# Refining a minibinder against dephospho-CoA kinase

The surface this binder covered on a gammaproteobacterial dephospho-CoA kinase had two main parts: an exposed strand, which paired with the binder's first strand, and a helical region, which held the binder's second helix among hydrophobic and charged side chains.

Target sequence: MGKMFKVLLTGQIASGKTTVLNQFSALGVYTINADKVVKQLLSQPKNNALLMQKAPDCFDINGLNREILRKKFFSDHAFARSFQDWIHPLVYSDINMQLESVRNYPYVVIEMPLVPSPEIYDRLCLVRAADDVCCARLRKRWKGDLFSEVKQLSTKWENVSYDDLITNDGSHDDLIKQVENLHNYYQYNNIG

Starting 63-residue minibinder: MVELRFSLDPDGEWSLDFDPEEINLDSQMGRRLYDLYEDSGGDPRKTARAVLEYLSMYSVLNN

Folding the sequences together gives this model.
């Protein structure tokens, strides 16, 4: 029975999922961000050694050069594929180990780029913002990036299956209130 | 100039719609998007997965 109650956080591109995740963390919830797991994995000496074998040109006298790695990833698509095939199993393994070891938390919230099968989580929480808001945020993230020729990015949903919804179109206070309401609900499910 | 249209399908899976003939293959971004589309066999769900994974890594490696 020691199964931890798990909420999967997903949503539109640039909808503010990480902001939502951070609000859950501020309430004392164990949170997992797959992107942070990648960064942590890349800082480990074992993984640095393996990457050195694959891409020695990404290293200088000070070790892994993140800027060179970034440039290689975005300019060399074969390398990008090889890098992702290597790192993704490590990310999932790390997340599984965290889930098996977590203690003394009311529940766990997981932010992942891909939605896993429904048996992996107990509830799905969708984060949504208006298309123009998401597009504006994304263009800021891509400042100086390779996506300068994407003139329009849009998202939509129809009849989407989700358990819970957070809208990130209003004030920061509105977002916090929505997170607090779900937190109260999720704590009750953890109790039983 | 290309428009990328993401849809979240009822089963919770993303799909991506765009016109591959609108892709500028002379740009680095255009070639990358086209390669992801071709590697996915043109399947909207596989293409969406590939593009979203690529964009996720952009955030990781730039921050």
């Amino acid at each position: 029975m020691g199964k931890m109650f798990k909420v999967l956080l997903t949503g539109q591109i640039a909808s503010g999922k990480t902001t939502v995740l951070n609000q859950f963390s501020a309430l004392g919830v164990y949170t997992i961000n797959a992107d942070k797991v990648v960064k942590q994995l890349l800082s480990q000496p074992k993984n640095n050694a393996l990457l050195m074998q694959k891409a020695p040109d990404c290293f200088d006298i000070n070790g892994l050069n993140r800027e060179i790695l970034r440039k290689k990833f975005f300019s060399d698509h074969a390398f990008a594929r090889s890098f992702q095939d290597w790192i993704h199993p490590l990310v999932y393994s790390d997340i599984n180990m965290q889930l098996e070891s977590v203690r003394n938390y009311p529940y766990v919230v997981i932010e992942m780029p891909l939605v896993p099968s429904p048996e992996i989580y107990d509830r799905l929480c969708l984060v949504r913002a208006a298309d123009d808001v998401c597009c504006a945020r994304l263009r800021k993230r891509w400042k100086g990036d390779l996506f300068s020729e994407v003139k329009q990015l849009s998202t939509k949903w129809e009849n989407v299956s989700y358990d819970d919804l957070i809208t990130n179109d209003g004030s920061h206070d509105d977002l916090i209130k929505q997170v607090e309401n779900l937190h109260n609900y999720y704590q009750y499910n953890n109790i039983g | 100039m290309v428009e990328l249209r993401f849809s979240l399908d009822p089963d919770g899976e993303w799909s991506l719609d765009f016109d591959p003939e609108e892709i500028n293959l002379d740009s680095q971004m255009g070639r990358r998007l086209y390669d992801l589309y071709e590697d996915s066999g043109g399947d909207p769900r596989k293409t969406a997965r590939a593009v979203l994974e690529y964009l996720s890594m952009y955030s990781v490696l730039n921050n």

All structures and outcomes here were predicted by a model, and none was tested experimentally. Each mutant was compared with the reference, meaning the best design up to that point.

## 1. L61Q

Binder L61, near the end of the second helix, rested against target L69, R70 and F73. Once L61Q was in the sequence, predicted affinity was far lower. The mutant could not be placed reliably on the target. Probably a polar amide was a poor replacement for leucine on this largely hydrophobic patch.

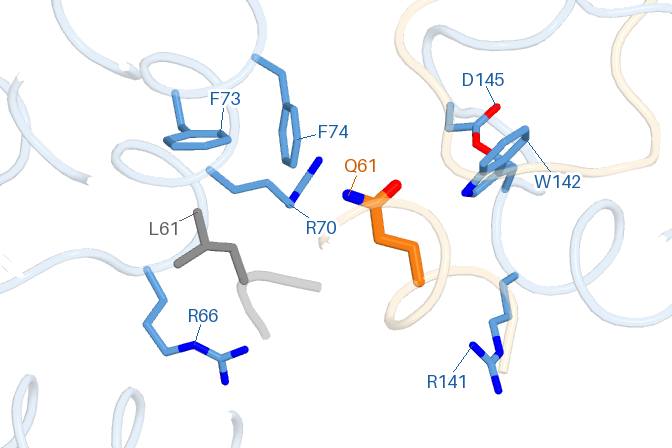
L61Q overlaid on the reference pose near target R70, F73 and F74, with the old side chain gray, the new one orange and target residues blue. The close-ups each come from a single predicted structure, whose polar contacts are dashed; the text counts only contacts that most of the models share.

## 2. V2Y+S56I+L61H

In the binder's first strand, V2 touched target V150 and paired with the K151 backbone. In its second helix, S56 hydrogen-bonded to target D35 and touched P113, while L61 met target L69, R70 and F73. Introduced into the reference, these substitutions produced a large loss in predicted binding. No dependable binding geometry emerged. Given L61Q, the polar histidine was a natural suspect, although its effect was not isolated.

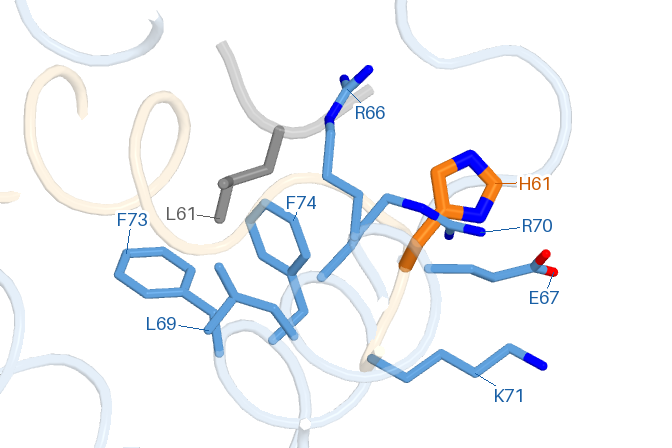
L61H overlaid on the reference pose near target L69, R70 and F73.

## 3. N62D

Binder N62, at the end of the second helix, hydrogen-bonded to target R70. With N62D, modelled binding improved, and this mutant became the reference. The aspartate formed a salt bridge with R70, suggesting that a negative charge suited the arginine better than a neutral amide of similar size. Elsewhere, binder W14 and R32 gained hydrogen bonds, while some packing along the first strand disappeared.

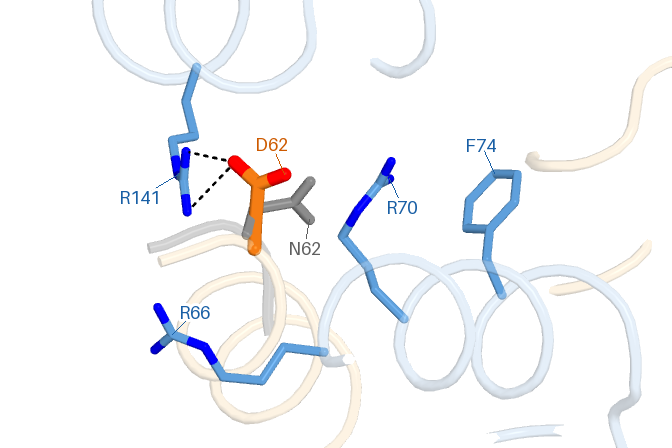
N62D with target R66, R70, F74 and R141.

## 4. E3H

Binder E3, in the first strand, hydrogen-bonded to target Q152 and touched S154. The prediction for E3H was essentially unchanged binding, so the reference stayed. Histidine kept only the S154 contact, which implied that the hydrogen bond had contributed little.

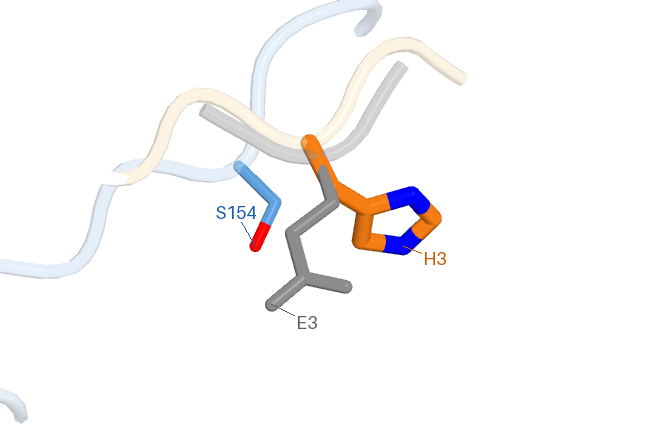
E3H beside target S154, with the old binder overlaid on the new pose.

## 5. L61M

Binder L61 still lay against target L69, R70 and F73. With methionine in its place, expected affinity was about the same, and leucine was retained. M61 kept those neighbours and also reached target F83. A long, flexible hydrophobic side chain could apparently stand in for leucine without adding anything useful.

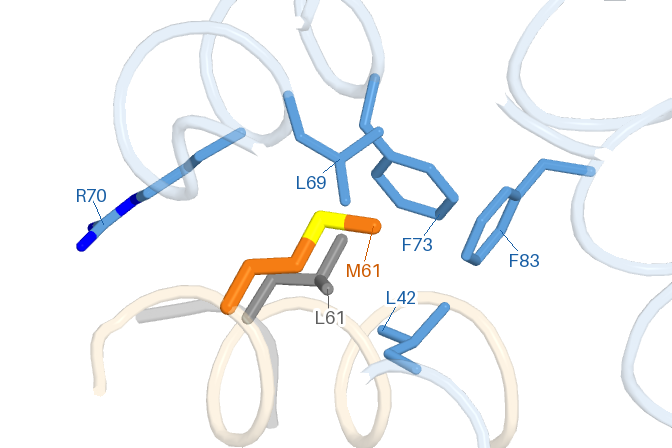
L61M among target L42, L69, R70, F73 and F83.

## 6. L61A

This substitution cut the same binder leucine, facing target L69, R70 and F73, down to a methyl group. It produced a large loss in computed binding. The model gave no trustworthy pose from which to read contacts. Being nonpolar was seemingly insufficient without the bulk to fill the site.

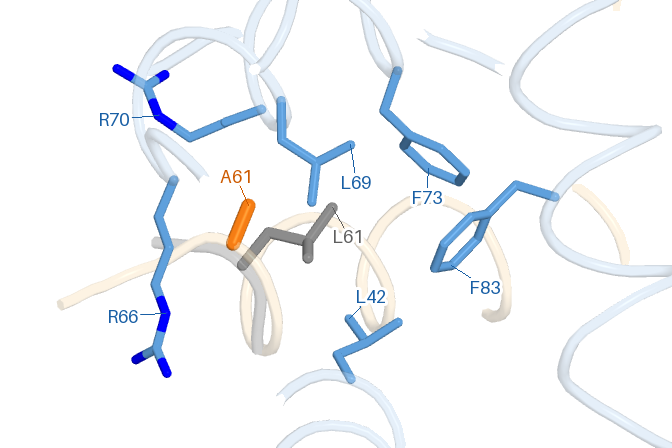
L61A with target L69, R70, F73 and F83.

## 7. L61V

Valine replaced binder L61 opposite target L69, R70 and F73. Predicted binding suffered, though less than with alanine. V61 touched the same target residues as methionine had, including F83, so the contacts alone did not explain the loss. Valine is shorter and branches close to the backbone, and it may have fitted less snugly or suited the helix less well.

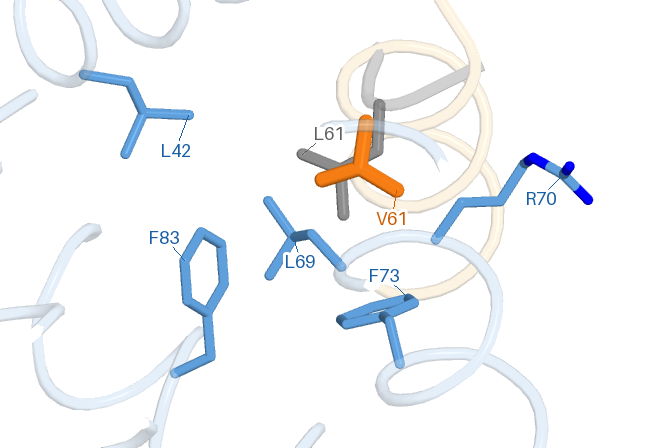
L61V among target L42, L69, R70, F73 and F83.

## 8. L8V+Y58F+S59D

Binder L8, in the first strand, touched target V160. In the second helix, Y58 hydrogen-bonded to target R70 and lay against F73, F74 and W142, while binder S59 only grazed target R141. The prediction for this combination was weaker binding than the reference.

V8 added contacts with target W157 and the K156 backbone, but F58 lost R70 and F73. D59 formed a salt bridge with target R141 while sitting close to the negative target D35. Repulsion or the missing tyrosine hydroxyl could have outweighed the gains, but the substitutions were not separated.

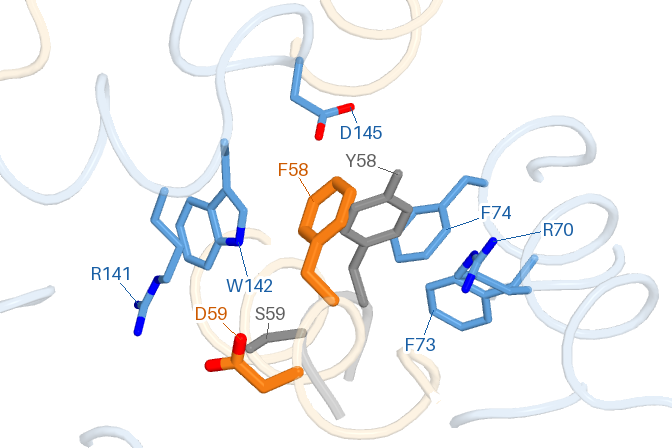
Y58F+S59D with target R70, F73, F74, R141 and W142.

## 9. M57F

Binder M57, in the second helix, nestled against target V38, F73 and F83. Once M57F was in place, predicted affinity was lower. The ring kept those partners and added target Q84, I87 and H88, but the backbone of binder E53 lost its hydrogen bond to Q84. The rigid ring may have crowded a site that flexible methionine fitted comfortably.

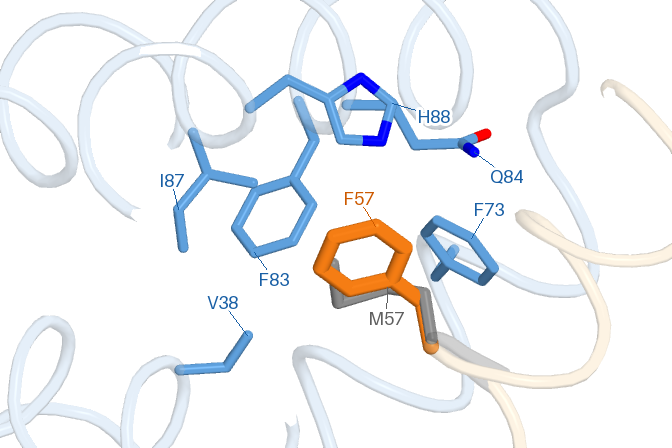
M57F among target V38, F73, F83, Q84, I87 and H88.

## 10. E3D+Q28I+Y54H

Binder E3 contacted target Q152 and S154. Q28, in the binder's first helix, touched target F74, and Y54, in its second, touched target F73 and F74. Together, the substitutions produced a loss in modelled binding. D3 hydrogen-bonded to the Q152 backbone, and I28 and H54 kept their predecessors' partners, leaving no clear culprit. One possibility was that the smaller, more polar histidine covered the phenylalanines less well.

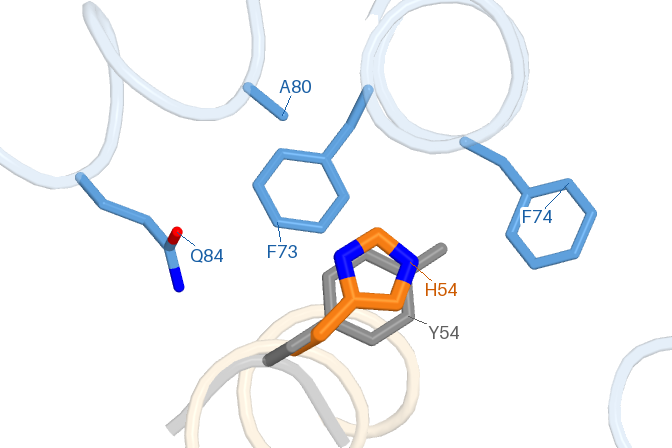
Y54H with target F73, F74, A80 and Q84.

## 11. V60T

Binder V60, in the second helix, sat against target D35, V38 and K39. With V60T, predicted binding improved, and it joined N62D in the reference. Threonine kept those contacts and hydrogen-bonded to target D35, while binder S56 lost its own bond to that residue. A valine-like shape carrying a hydroxyl plausibly suited this partly charged spot. Binder Y54 and Y58 also gained hydrogen bonds.

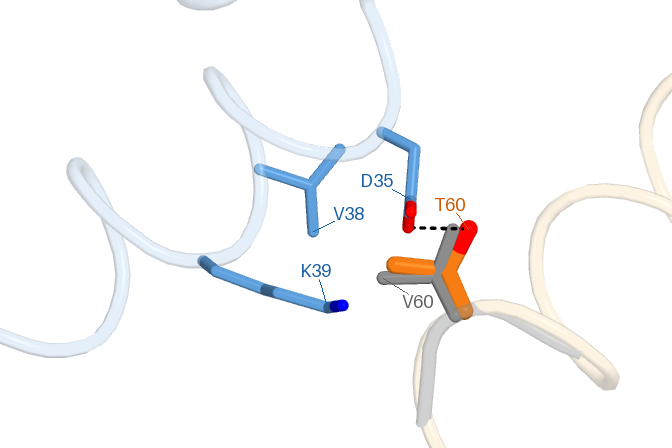
V60T with target D35, V38 and K39.

## 12. R49L

Binder R49, in the second helix, leaned on target L114. For R49L, the computed verdict was weakened binding. Leucine still touched L114, but binder L52 no longer did, and binder L4 lost target L153. Arginine's reach or charge may have helped to seat the helix, though the contacts offered no firm explanation.

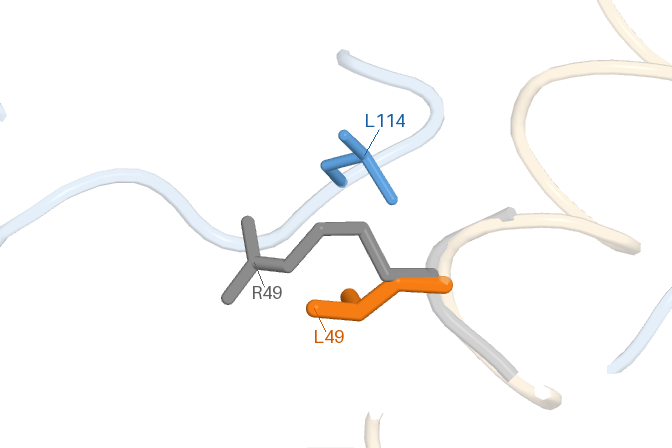
R49L beside target L114.

## 13. Y54F

Binder Y54 now touched target F73 and A80 and hydrogen-bonded to the F73 backbone. With Y54F in the sequence, expected affinity was about unchanged, and the reference stood. Phenylalanine lost the bond and lay against target F73 and F74, suggesting that the ring mattered more than the hydroxyl.

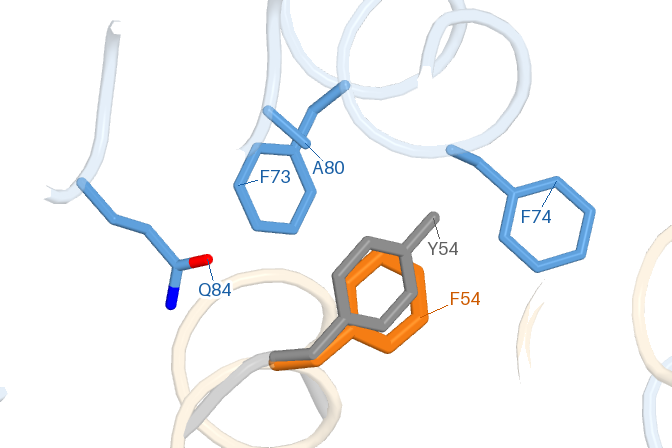
Y54F with target F73, F74, A80 and Q84.

## 14. D35Y+Y54F+S56I

The binder's own D35, in the first helix, touched target H77. Binder Y54 met target F73 and A80, and binder S56 touched target P113. Introduced together, the substitutions produced a gain in predicted binding, and all were carried forward.

Y35 stayed on H77, F54 met F73 and F74, and I56 stayed on P113. Binder R32 also gained a hydrogen bond to the target F73 backbone. Because Y54F alone had been neutral, the gain presumably involved D35Y, S56I or the combination, perhaps through larger side chains covering the same partners more fully. This also made S56I a less likely cause of the loss in mutant 2.

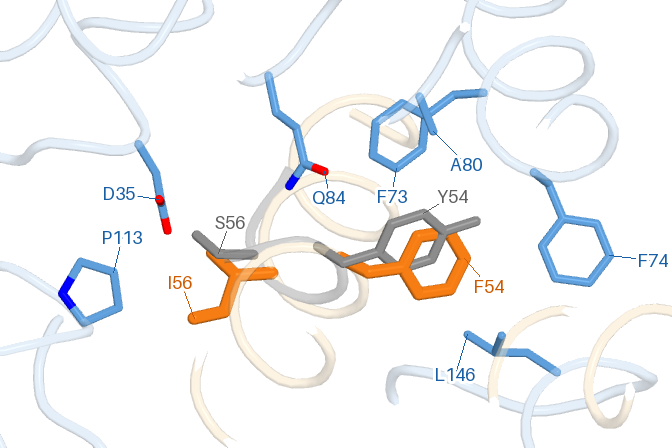
Y54F+S56I with target D35, F73, F74 and P113.

## 15. P10T

Binder P10, in the loop after the first strand, shared a backbone hydrogen bond with target S161. Modelled binding was essentially unaffected by P10T, so proline stayed. Threonine traded that bond for contact with target N159, apparently an even exchange.

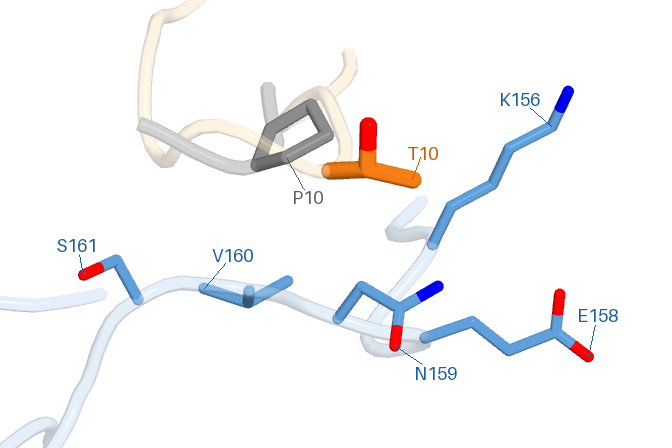
P10T with target N159, V160 and S161.

## 16. F6Y+R32Q+M57V

Binder F6, in the first strand, touched target I13 and L153 and paired with the S154 and K156 backbones. Binder R32, in the first helix, hydrogen-bonded to target H77 and the F73 and F74 backbones, while binder M57 met target V38, F73 and F83. The prediction for this mutant was far weaker binding.

The binder shifted, with Y6 pairing further along the target strand at K156 and E158. Q32 kept only the F74 bond, and V57 lost V38. A hydroxyl in a hydrophobic spot, a reduced hydrogen-bond network and a shortened side chain could each have contributed.

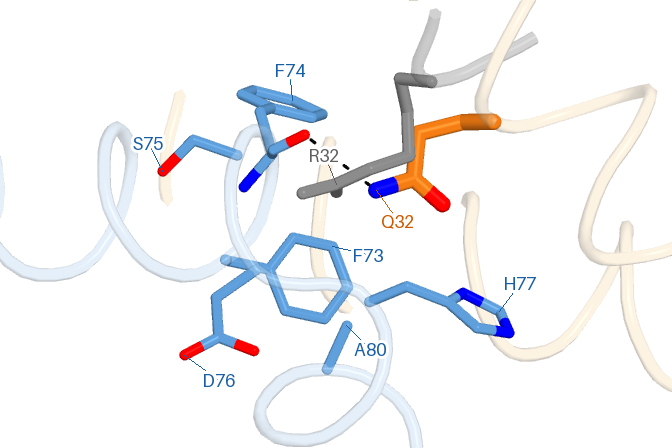
R32Q with target F73, F74, S75, D76 and H77.

## The best design and what the target favored

Mutant 14 was the best overall. It carried D35Y+Y54F+S56I+V60T+N62D and was predicted to bind far better than the start, with a confidently modelled interface.

Final sequence: MVELRFSLDPDGEWSLDFDPEEINLDSQMGRRLYYLYEDSGGDPRKTARAVLEFLIMYSTLDN

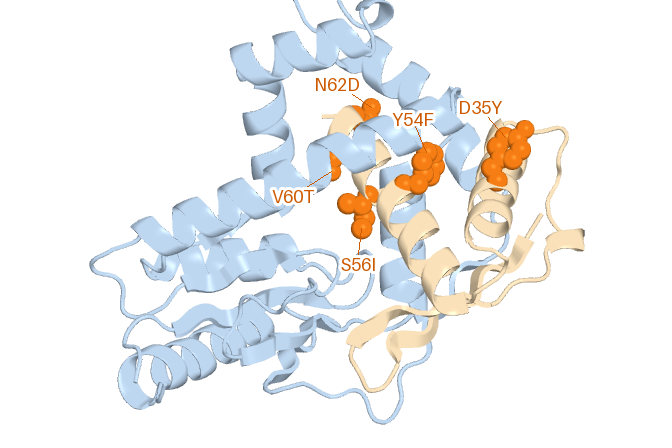
The final complex, with the target pale blue, the binder pale orange and side chains that differ from the start as orange spheres.

The predictions favored a binder whose first strand stayed in register with the target strand, and whose second helix presented F54, M57, Y58 and L61 around target F73. Binder position 61 gave the clearest lesson: it needed a sizeable hydrophobic side chain, either leucine or methionine. Position 57 preferred methionine to phenylalanine, and position 54 accepted tyrosine or phenylalanine.

Around that core, the predictions favored aspartate at binder position 62 for target R70, threonine at 60 beside target D35, and arginine over leucine at 49. Binder Y35 and I56 were supported only as part of a combination, while positions 3 and 10 each tolerated a single substitution. The things to avoid were small or polar residues at 61, a bulky ring at 57 and, less certainly, a negative charge at 59 or the loss of binder F6 or R32.